# Side-chain swaps in a minibinder against a TlpA family reductase

The target is a TlpA family protein disulfide reductase from an Acidobacteriaceae bacterium.

Target sequence: MKKTISAFAVTALSTACLFAADATAVRKAPELAFTIPGEGQKLLSQYRGKVVALEFIFTTCPHCQAASKVMTKFQEEFGARGLQVIDVAVNENADLLVENFAKDFQVNFPVGWTPKEQMVAFMGFSSARFVVPQLVLIDRKGMIHYQTPALEDENWDKLMKEDAIREHIEELLSENNSASRHASGSTRIASAKKPS

Starting binder: PIDDESGWRYVYVPPDEPELLREGREYTREFYRDYRRRLRRSGLSEREKRRLLRLARLYERELRRNPGVFVVTRGFFLR

Predicted complex (target, then binder):
Amino acid sequence: MKKTISAFAVTALSTACLFAADATAVRKAPELAFTIPGEGQKLLSQYRGKVVALEFIFTTCPHCQAASKVMTKFQEEFGARGLQVIDVAVNENADLLVENFAKDFQVNFPVGWTPKEQMVAFMGFSSARFVVPQLVLIDRKGMIHYQTPALEDENWDKLMKEDAIREHIEELLSENNSASRHASGSTRIASAKKPS
Amino acid sequence: PIDDESGWRYVYVPPDEPELLREGREYTREFYRDYRRRLRRSGLSEREKRRLLRLARLYERELRRNPGVFVVTRGFFLR
Repeated sequence: MKKTISAFAVTALSTACLFAADATAVRKAPELAFTIPGEGQKLLSQYRGKVVALEFIFTTCPHCQAASKVMTKFQEEFGARGLQVIDVAVNENADLLVENFAKDFQVNFPVGWTPKEQMVAFMGFSSARFVVPQLVLIDRKGMIHYQTPALEDENWDKLMKEDAIREHIEELLSENNSASRHASGSTRIASAKKPS
Repeated sequence: PIDDESGWRYVYVPPDEPELLREGREYTREFYRDYRRRLRRSGLSEREKRRLLRLARLYERELRRNPGVFVVTRGFFLR
């Protein structure tokens, strides 16, 4: 009876490889649970329908604080068009610190926390080494189009430029309004954008 | 506040990398030593210097409570 499941599973697994392709491939965002003080647990899937700019931080990180100020500008600029910025702090004691972080830097978007192991799993990092901040850009259907690598290299630098982030947000915000079928194959093909 | 324009970065090192853990502690110690030195030489008021020194001590304490979290320079992991 259940012995015939293997043939069906093989077919399904072939199509699922899109979730585990290289770092530049479009993939389904895994579920992520995080807690916002005073609001309780949230799930990333609750933001389906919005373009999500998800940022993983340490609450005591100045680079993360600077990045959150930039993201506040984007939330103001693009919020009415369907952008949702979310900060998720992953440092120990973040549950005690995120409320002060949100107030001290006057961010206009949700700031939650989750254990760092959840971020490592979500990002698909093969090592537990990482830098913060980490950025993930997710389309309205919950597909990751862009994410930072674990370490601060040339690819991290390219994504984390303010102008690059803006361009990617604008691309994702317009994707469902124009029959732009590019998301699945053309993010690299968006290498047609810049071969270098 | 700790300025990211100085090239200092926050990183996580897992517990099974004792050489990097030792180096991360050394970098973090040097960072705060240098920050306090620059702050003392600044043109800020004495009140502002005292406030920022208190904040730096708070951040340094919180880093010690987070094993594996360090302030390092870019390229720390390229060894």

All structures and outcomes here are computer predictions, and none has been checked by experiment.

## 1. What does E17R do?

Binder E17 lies in a loop, and its partners are unknown because the starting design has no reliable pose. With the charge reversed, predicted affinity is lower. The placement stays uncertain, so no contact explains the drop.

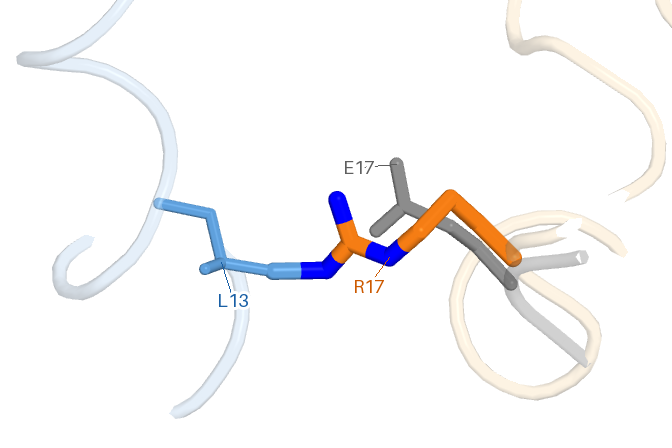
E17R near target L13, with the old binder overlaid on the new pose; the old side chain is gray, the new one orange and target residues blue. Throughout, dashed lines are the polar contacts of just the one model drawn; a bond that most other predictions lack is treated as absent in the text.

## 2. How does R9A fare?

R9, in the binder's first strand, also has no assignable contacts. Trimming it to alanine gives a poorer predicted binder, still without a dependable pose. The start remains the incumbent, the best design so far.

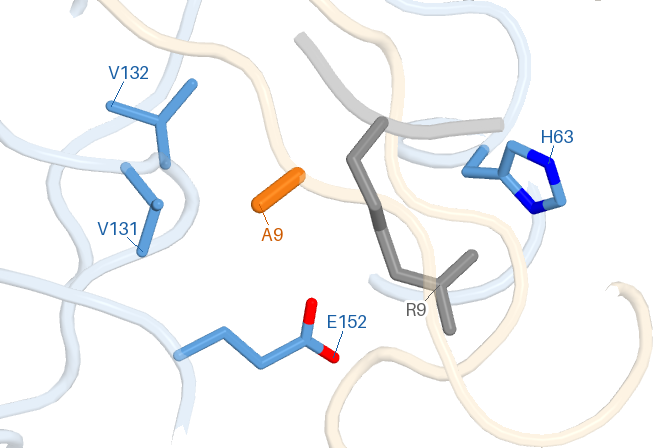
R9A with target H63, V131, V132 and E152.

## 3. What comes of D4E, R9K and Y12M together?

These swaps alter the binder's opening loop and first strand, where no partners are yet known. Computed binding goes down. The pose remains unresolved, and the loss cannot be assigned to any one swap.

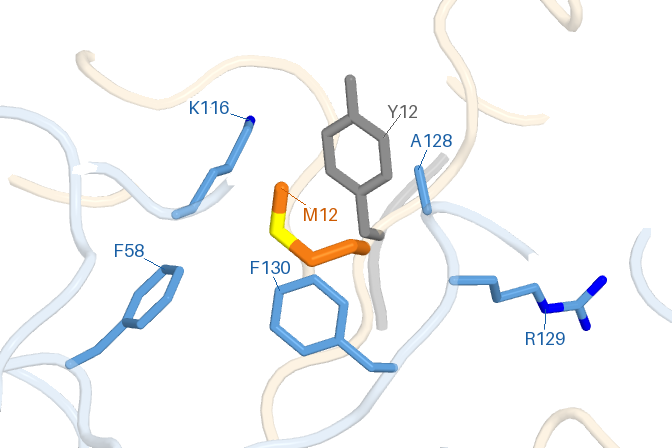
Y12M with target F58, K116 and A128 to F130, the old binder overlaid on the new pose.

## 4. What is the effect of V69I?

V69 sits in the second strand of the still unplaced binder. With isoleucine, the modelled interface improves and a credible pose appears. I69 rests against target F58 and N91, where its extra carbon probably extends the nonpolar contact with the aromatic ring. This becomes the incumbent.

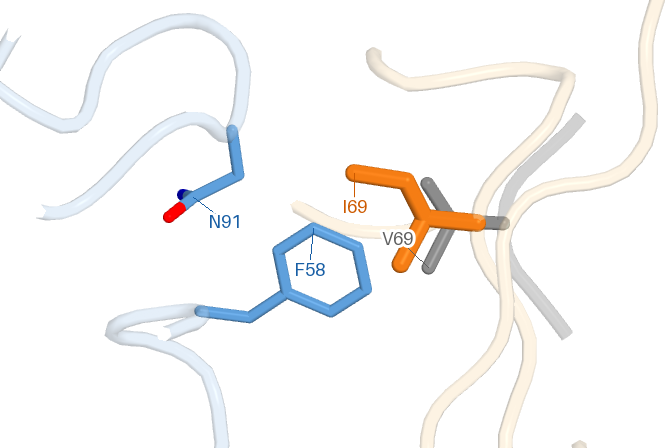
V69I with target F58 and N91.

## 5. What happens with L20A?

L20, in the binder's first helix, only grazes target R129. Alanine here is expected to reduce affinity, and the pose becomes unreliable. So faint a contact does little to explain the result.

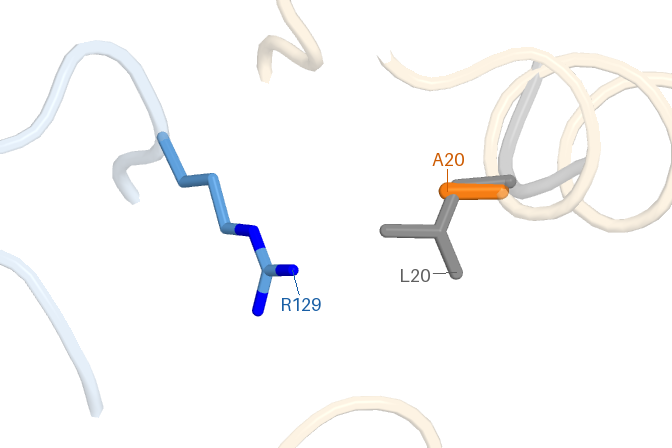
L20A near target R129, with the variant overlaid on the earlier pose.

## 6. How do P14R, E62K and N66D combine?

Loop residue P14 lies against target A128 and R129. E62, in the second helix, touches target T60 and L97 and hydrogen-bonds to N93, while loop residue N66 contacts target E92 and hydrogen-bonds to its backbone.

Predicted affinity is far lower, and no firm pose survives. Aspartate beside E92 and arginine beside R129 could each be repelled, and lysine may not reproduce glutamate's hydrogen bond, but the trial cannot separate these causes.

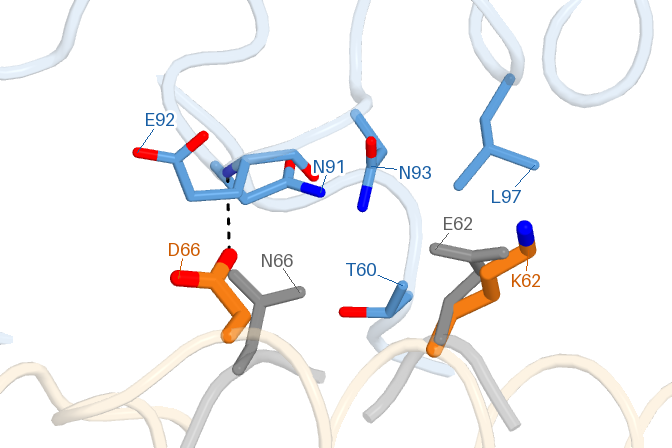
N66D and E62K with target T60, N91, E92, N93 and L97.

## 7. What follows from I2V, Y35D and F77T?

Loop residue I2 meets target V70 and E162, Y35 in the first helix leans on target P62, and F77 in the final loop contacts target R129 and L151. The variant is a much poorer predicted binder with no clear placement. Each swap shrinks a side chain, so lost packing is plausible, though no single swap can be blamed.

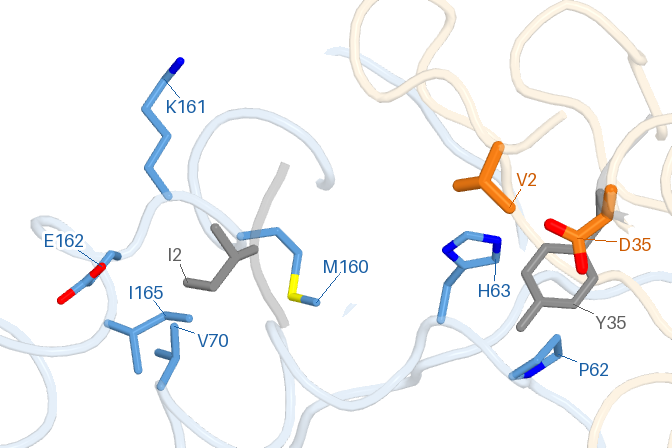
I2V and Y35D with target residues including P62, V70 and E162, the variant overlaid on the earlier pose.

## 8. What does R74Y change?

R74, in a binder loop, forms salt bridges with target E152 and D157. With tyrosine, computed binding falls sharply and the pose is lost. A rigid, uncharged ring may fit this acidic patch badly, at least in the present arrangement.

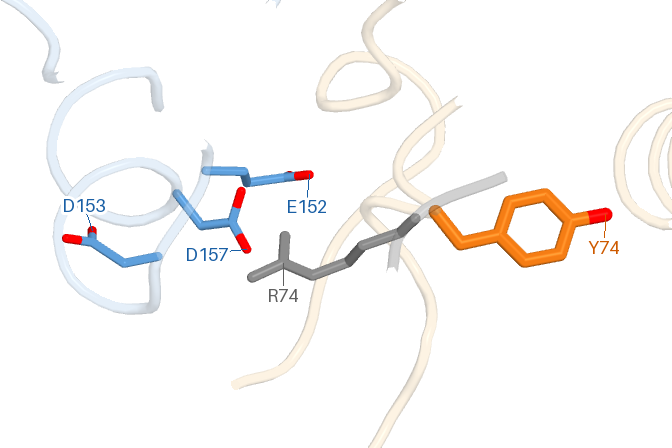
R74Y with target E152, D153 and D157.

## 9. How does L55M perform?

L55, in the second helix, just brushes target D104. The modelled interface deteriorates with methionine, and the binder's position becomes doubtful. That marginal contact offers no clear reason.

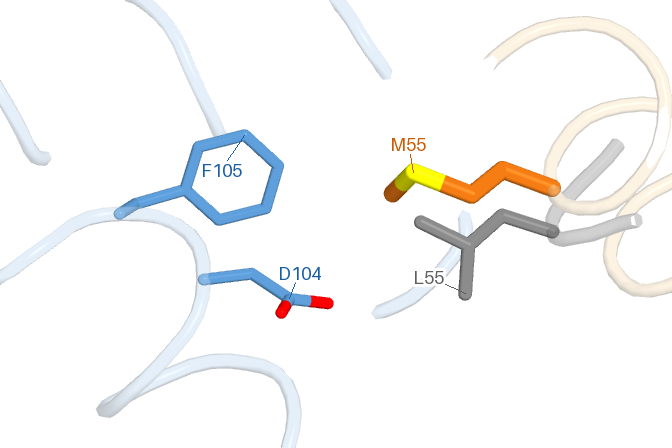
L55M with target D104 and F105.

## 10. What about F77M?

Binder F77 lies against target R129 and L151. Predicted affinity is lower with methionine, and no trustworthy pose emerges. A flat ring may cover the arginine and leucine more effectively than a flexible chain does.

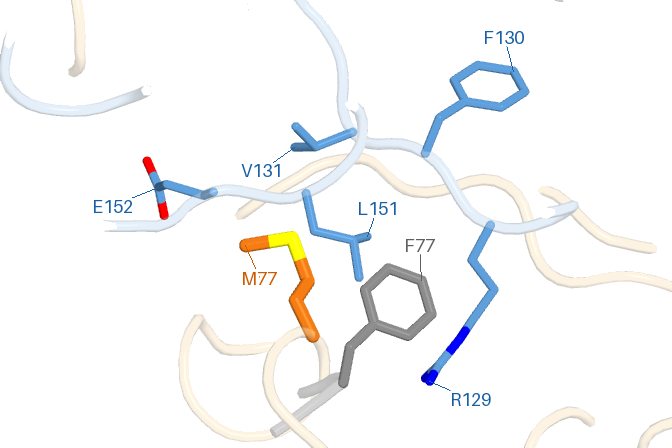
F77M with target R129, F130, V131, L151 and E152.

## 11. Where does I2K lead?

Binder I2 nestles against target V70 and E162. Lysine is expected to reduce affinity greatly, and it leaves the pose undefined. It could in principle pair with E162, but branched, nonpolar packing on V70 seems to matter more.

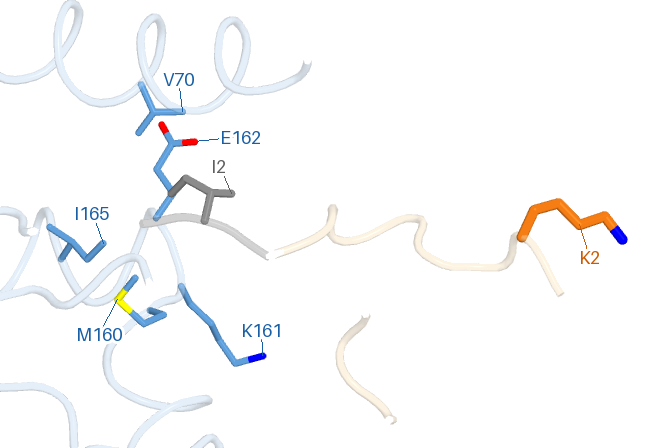
I2K with target residues including V70, K161 and E162, the variant overlaid on the earlier pose.

## 12. How does R9L turn out?

In the incumbent, binder R9 lies along target E152 and forms a salt bridge with it. With leucine, computed binding goes up, and the swap is kept.

L9 gives up the bridge but touches both E152 and V131, and binder F77 now reaches V131 too. Nonpolar bulk apparently repays the lost charge pair, something the small alanine of trial 2 could not offer.

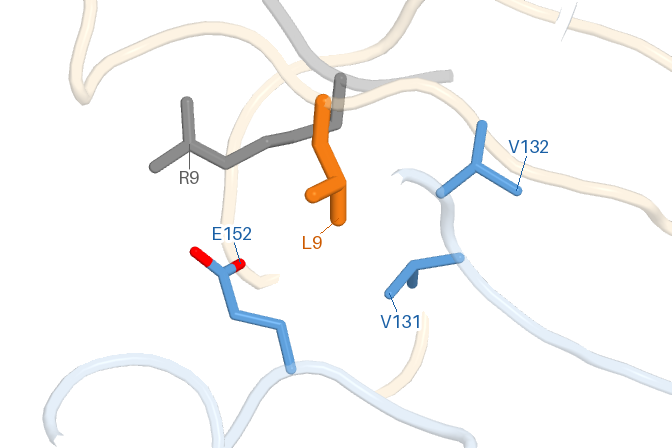
R9L with target V131, V132 and E152.

## 13. What results from E5F?

E5, in the opening loop, has no lasting contact with the target. Phenylalanine makes a better predicted binder and is carried forward. F5 settles on target P62 and makes a backbone hydrogen bond to H63, while binder Y59 leaves P62. Aromatic rings pack well on proline, which may explain the gain.

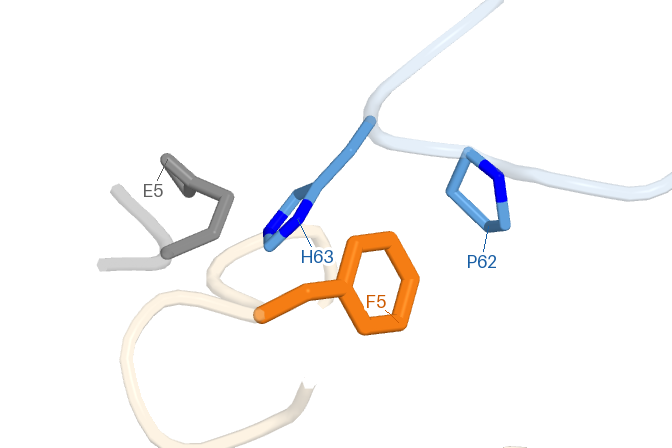
E5F with target P62 and H63.

## 14. What do L9F, Y59M and F77D do jointly?

Binder L9 now touches target E152. Y59, in the second helix, contacts target T60 and hydrogen-bonds to Q65, and F77 covers target R129, V131 and L151. The modelled interface deteriorates, so the incumbent stays.

F9 spreads across target H63, V131, E152 and W156, and M59 reaches P62, but D77 holds no steady contact. Elsewhere, binder S6, W8 and L78 gain contacts while F5, I69 and G75 lose some. Removing the ring at 77 is a plausible cost, consistent with trial 10, but these swaps are not tested apart.

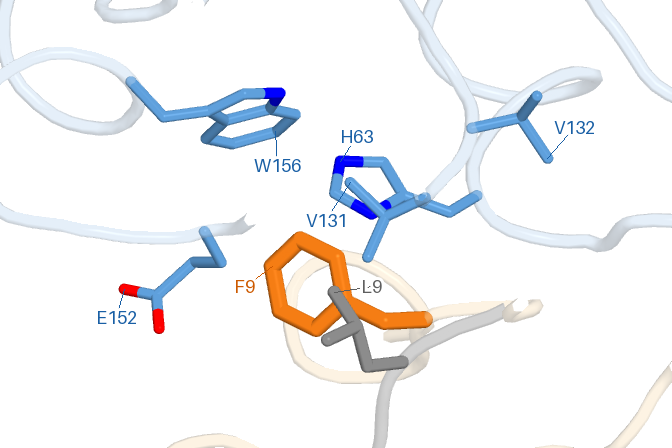
L9F with target H63, V131, V132, E152 and W156.

## 15. What does L20A do in this background?

The incumbent has gained R9L and E5F since trial 5, and its L20 still only skims target R129. This time predicted affinity is higher, and A20 is retained.

Alanine also hardly touches R129, but the pose shifts. Binder W8 packs on target P62, and the backbones of S6 and W8 hydrogen-bond to H63. F5 loses its bond to H63, Y59 leaves T60, and N66 lets go of the E92 backbone. The effect seems indirect and dependent on the rest of the binder, which would account for the opposite outcomes.

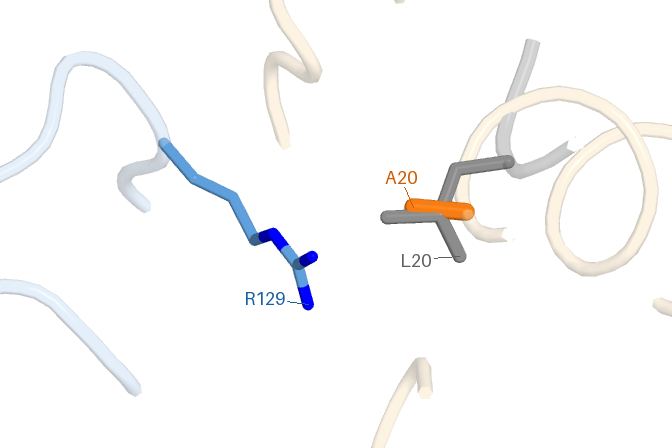
L20A with target R129.

## 16. What is the outcome of R37E?

R37, in the first helix, makes no regular target contact. Computed binding is essentially unchanged, and the swap is not adopted. E37 finds no partner either, so the charge here probably matters little.

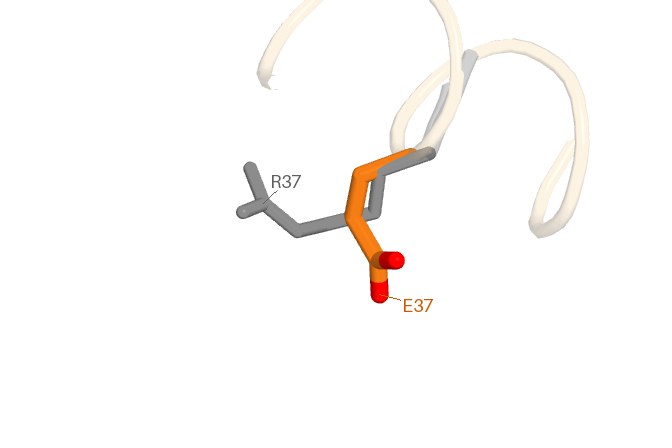
R37E, with no target residue near enough to draw.

## 17. How do Y32F, L63M and T73R fare together?

Binder Y32 is in the first helix, L63 in the second and T73 in a loop, and none consistently touches the target. The set is expected to enhance affinity and joins the incumbent.

The new side chains make no steady target contact either, and binder Y59 loses its hydrogen bond to target Q65. The contacts do not explain the gain, and no individual swap can take the credit.

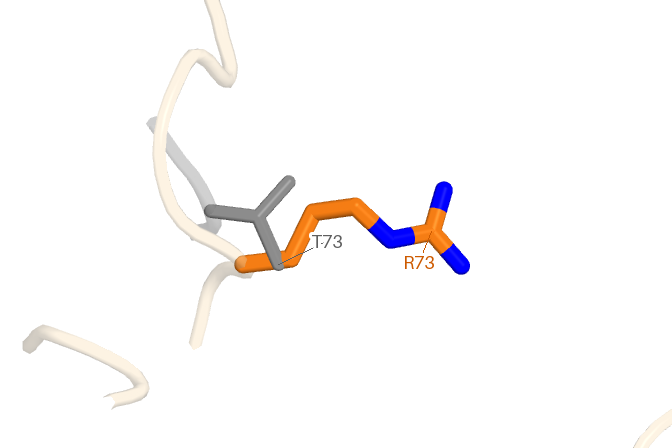
T73R, with no target residue near enough to draw.

## 18. What happens with R74L?

Binder R74 now rests on target W156 and forms a salt bridge with D157. Predicted affinity stays about level with leucine, so the incumbent keeps arginine.

L74 preserves the W156 contact without the bridge. Binder F76 gains contacts with target F8 and A9, and binder L78 with target E154, which may compensate. Charge is evidently dispensable in this background, so the tyrosine result in trial 8 may reflect ring shape or the earlier arrangement.

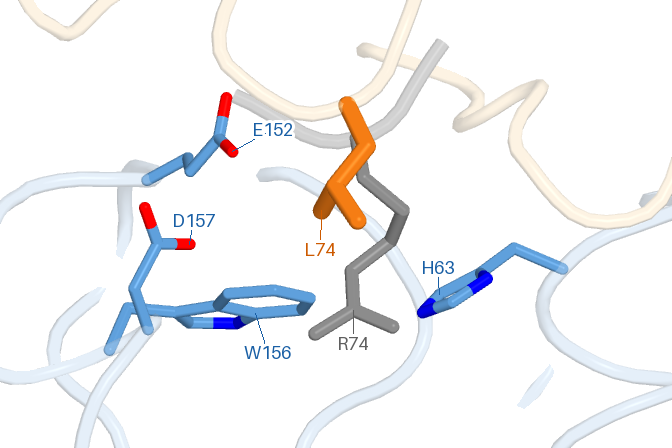
R74L with target H63, E152, W156 and D157, the old binder overlaid on the new pose.

## What does this target want from a binder?

The best design comes from trial 17 and carries E5F, R9L, L20A, Y32F, L63M, V69I and T73R. It is a far better predicted binder than the start, with a confidently modelled interface.

Final binder: PIDDFSGWLYVYVPPDEPEALREGREYTREFFRDYRRRLRRSGLSEREKRRLLRLARLYEREMRRNPGIFVVRRGFFLR

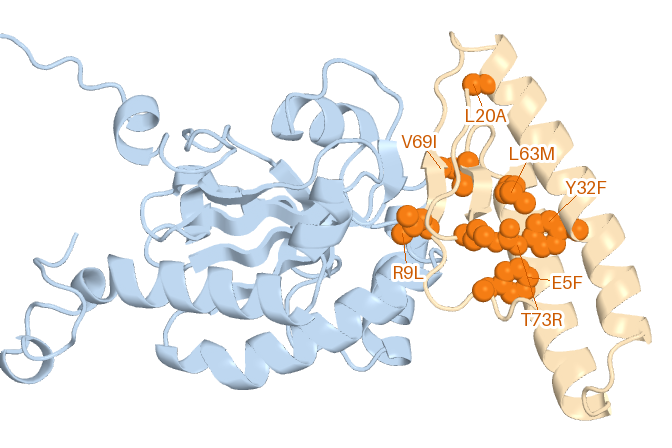
The final complex, with the target pale blue, the binder pale orange and side chains changed from the start as orange spheres.

The predictions favor an extended binder segment whose W8, Y10 and Y12 make backbone hydrogen bonds with target H63, V132 and F130. Its side chains are aromatic or aliphatic. W8 covers target P62, L9 meets H63, E152 and W156, and Y10 spans F58 and T60 to P62. V11 contacts V131, Y12 contacts K116 and F130, and V13 and P14 lie against R129.

Around this core, binder I69 packs on target F58, Y59 on P62 and E62 on T60. Binder E17 pairs with R129, and the backbones of G75 and R79 bond to E152 and R129. Position 74 takes arginine or leucine against W156.

The best-supported choices are leucine at 9 and isoleucine at 69. Phenylalanine at 5 and alanine at 20 also raise computed binding, though neither holds a firm final contact and the alanine depends on context. In the backgrounds tested, the predictions disfavor lysine at 2, alanine at 9, arginine at 17, methionine at 55, tyrosine at 74 and replacing the ring at 77.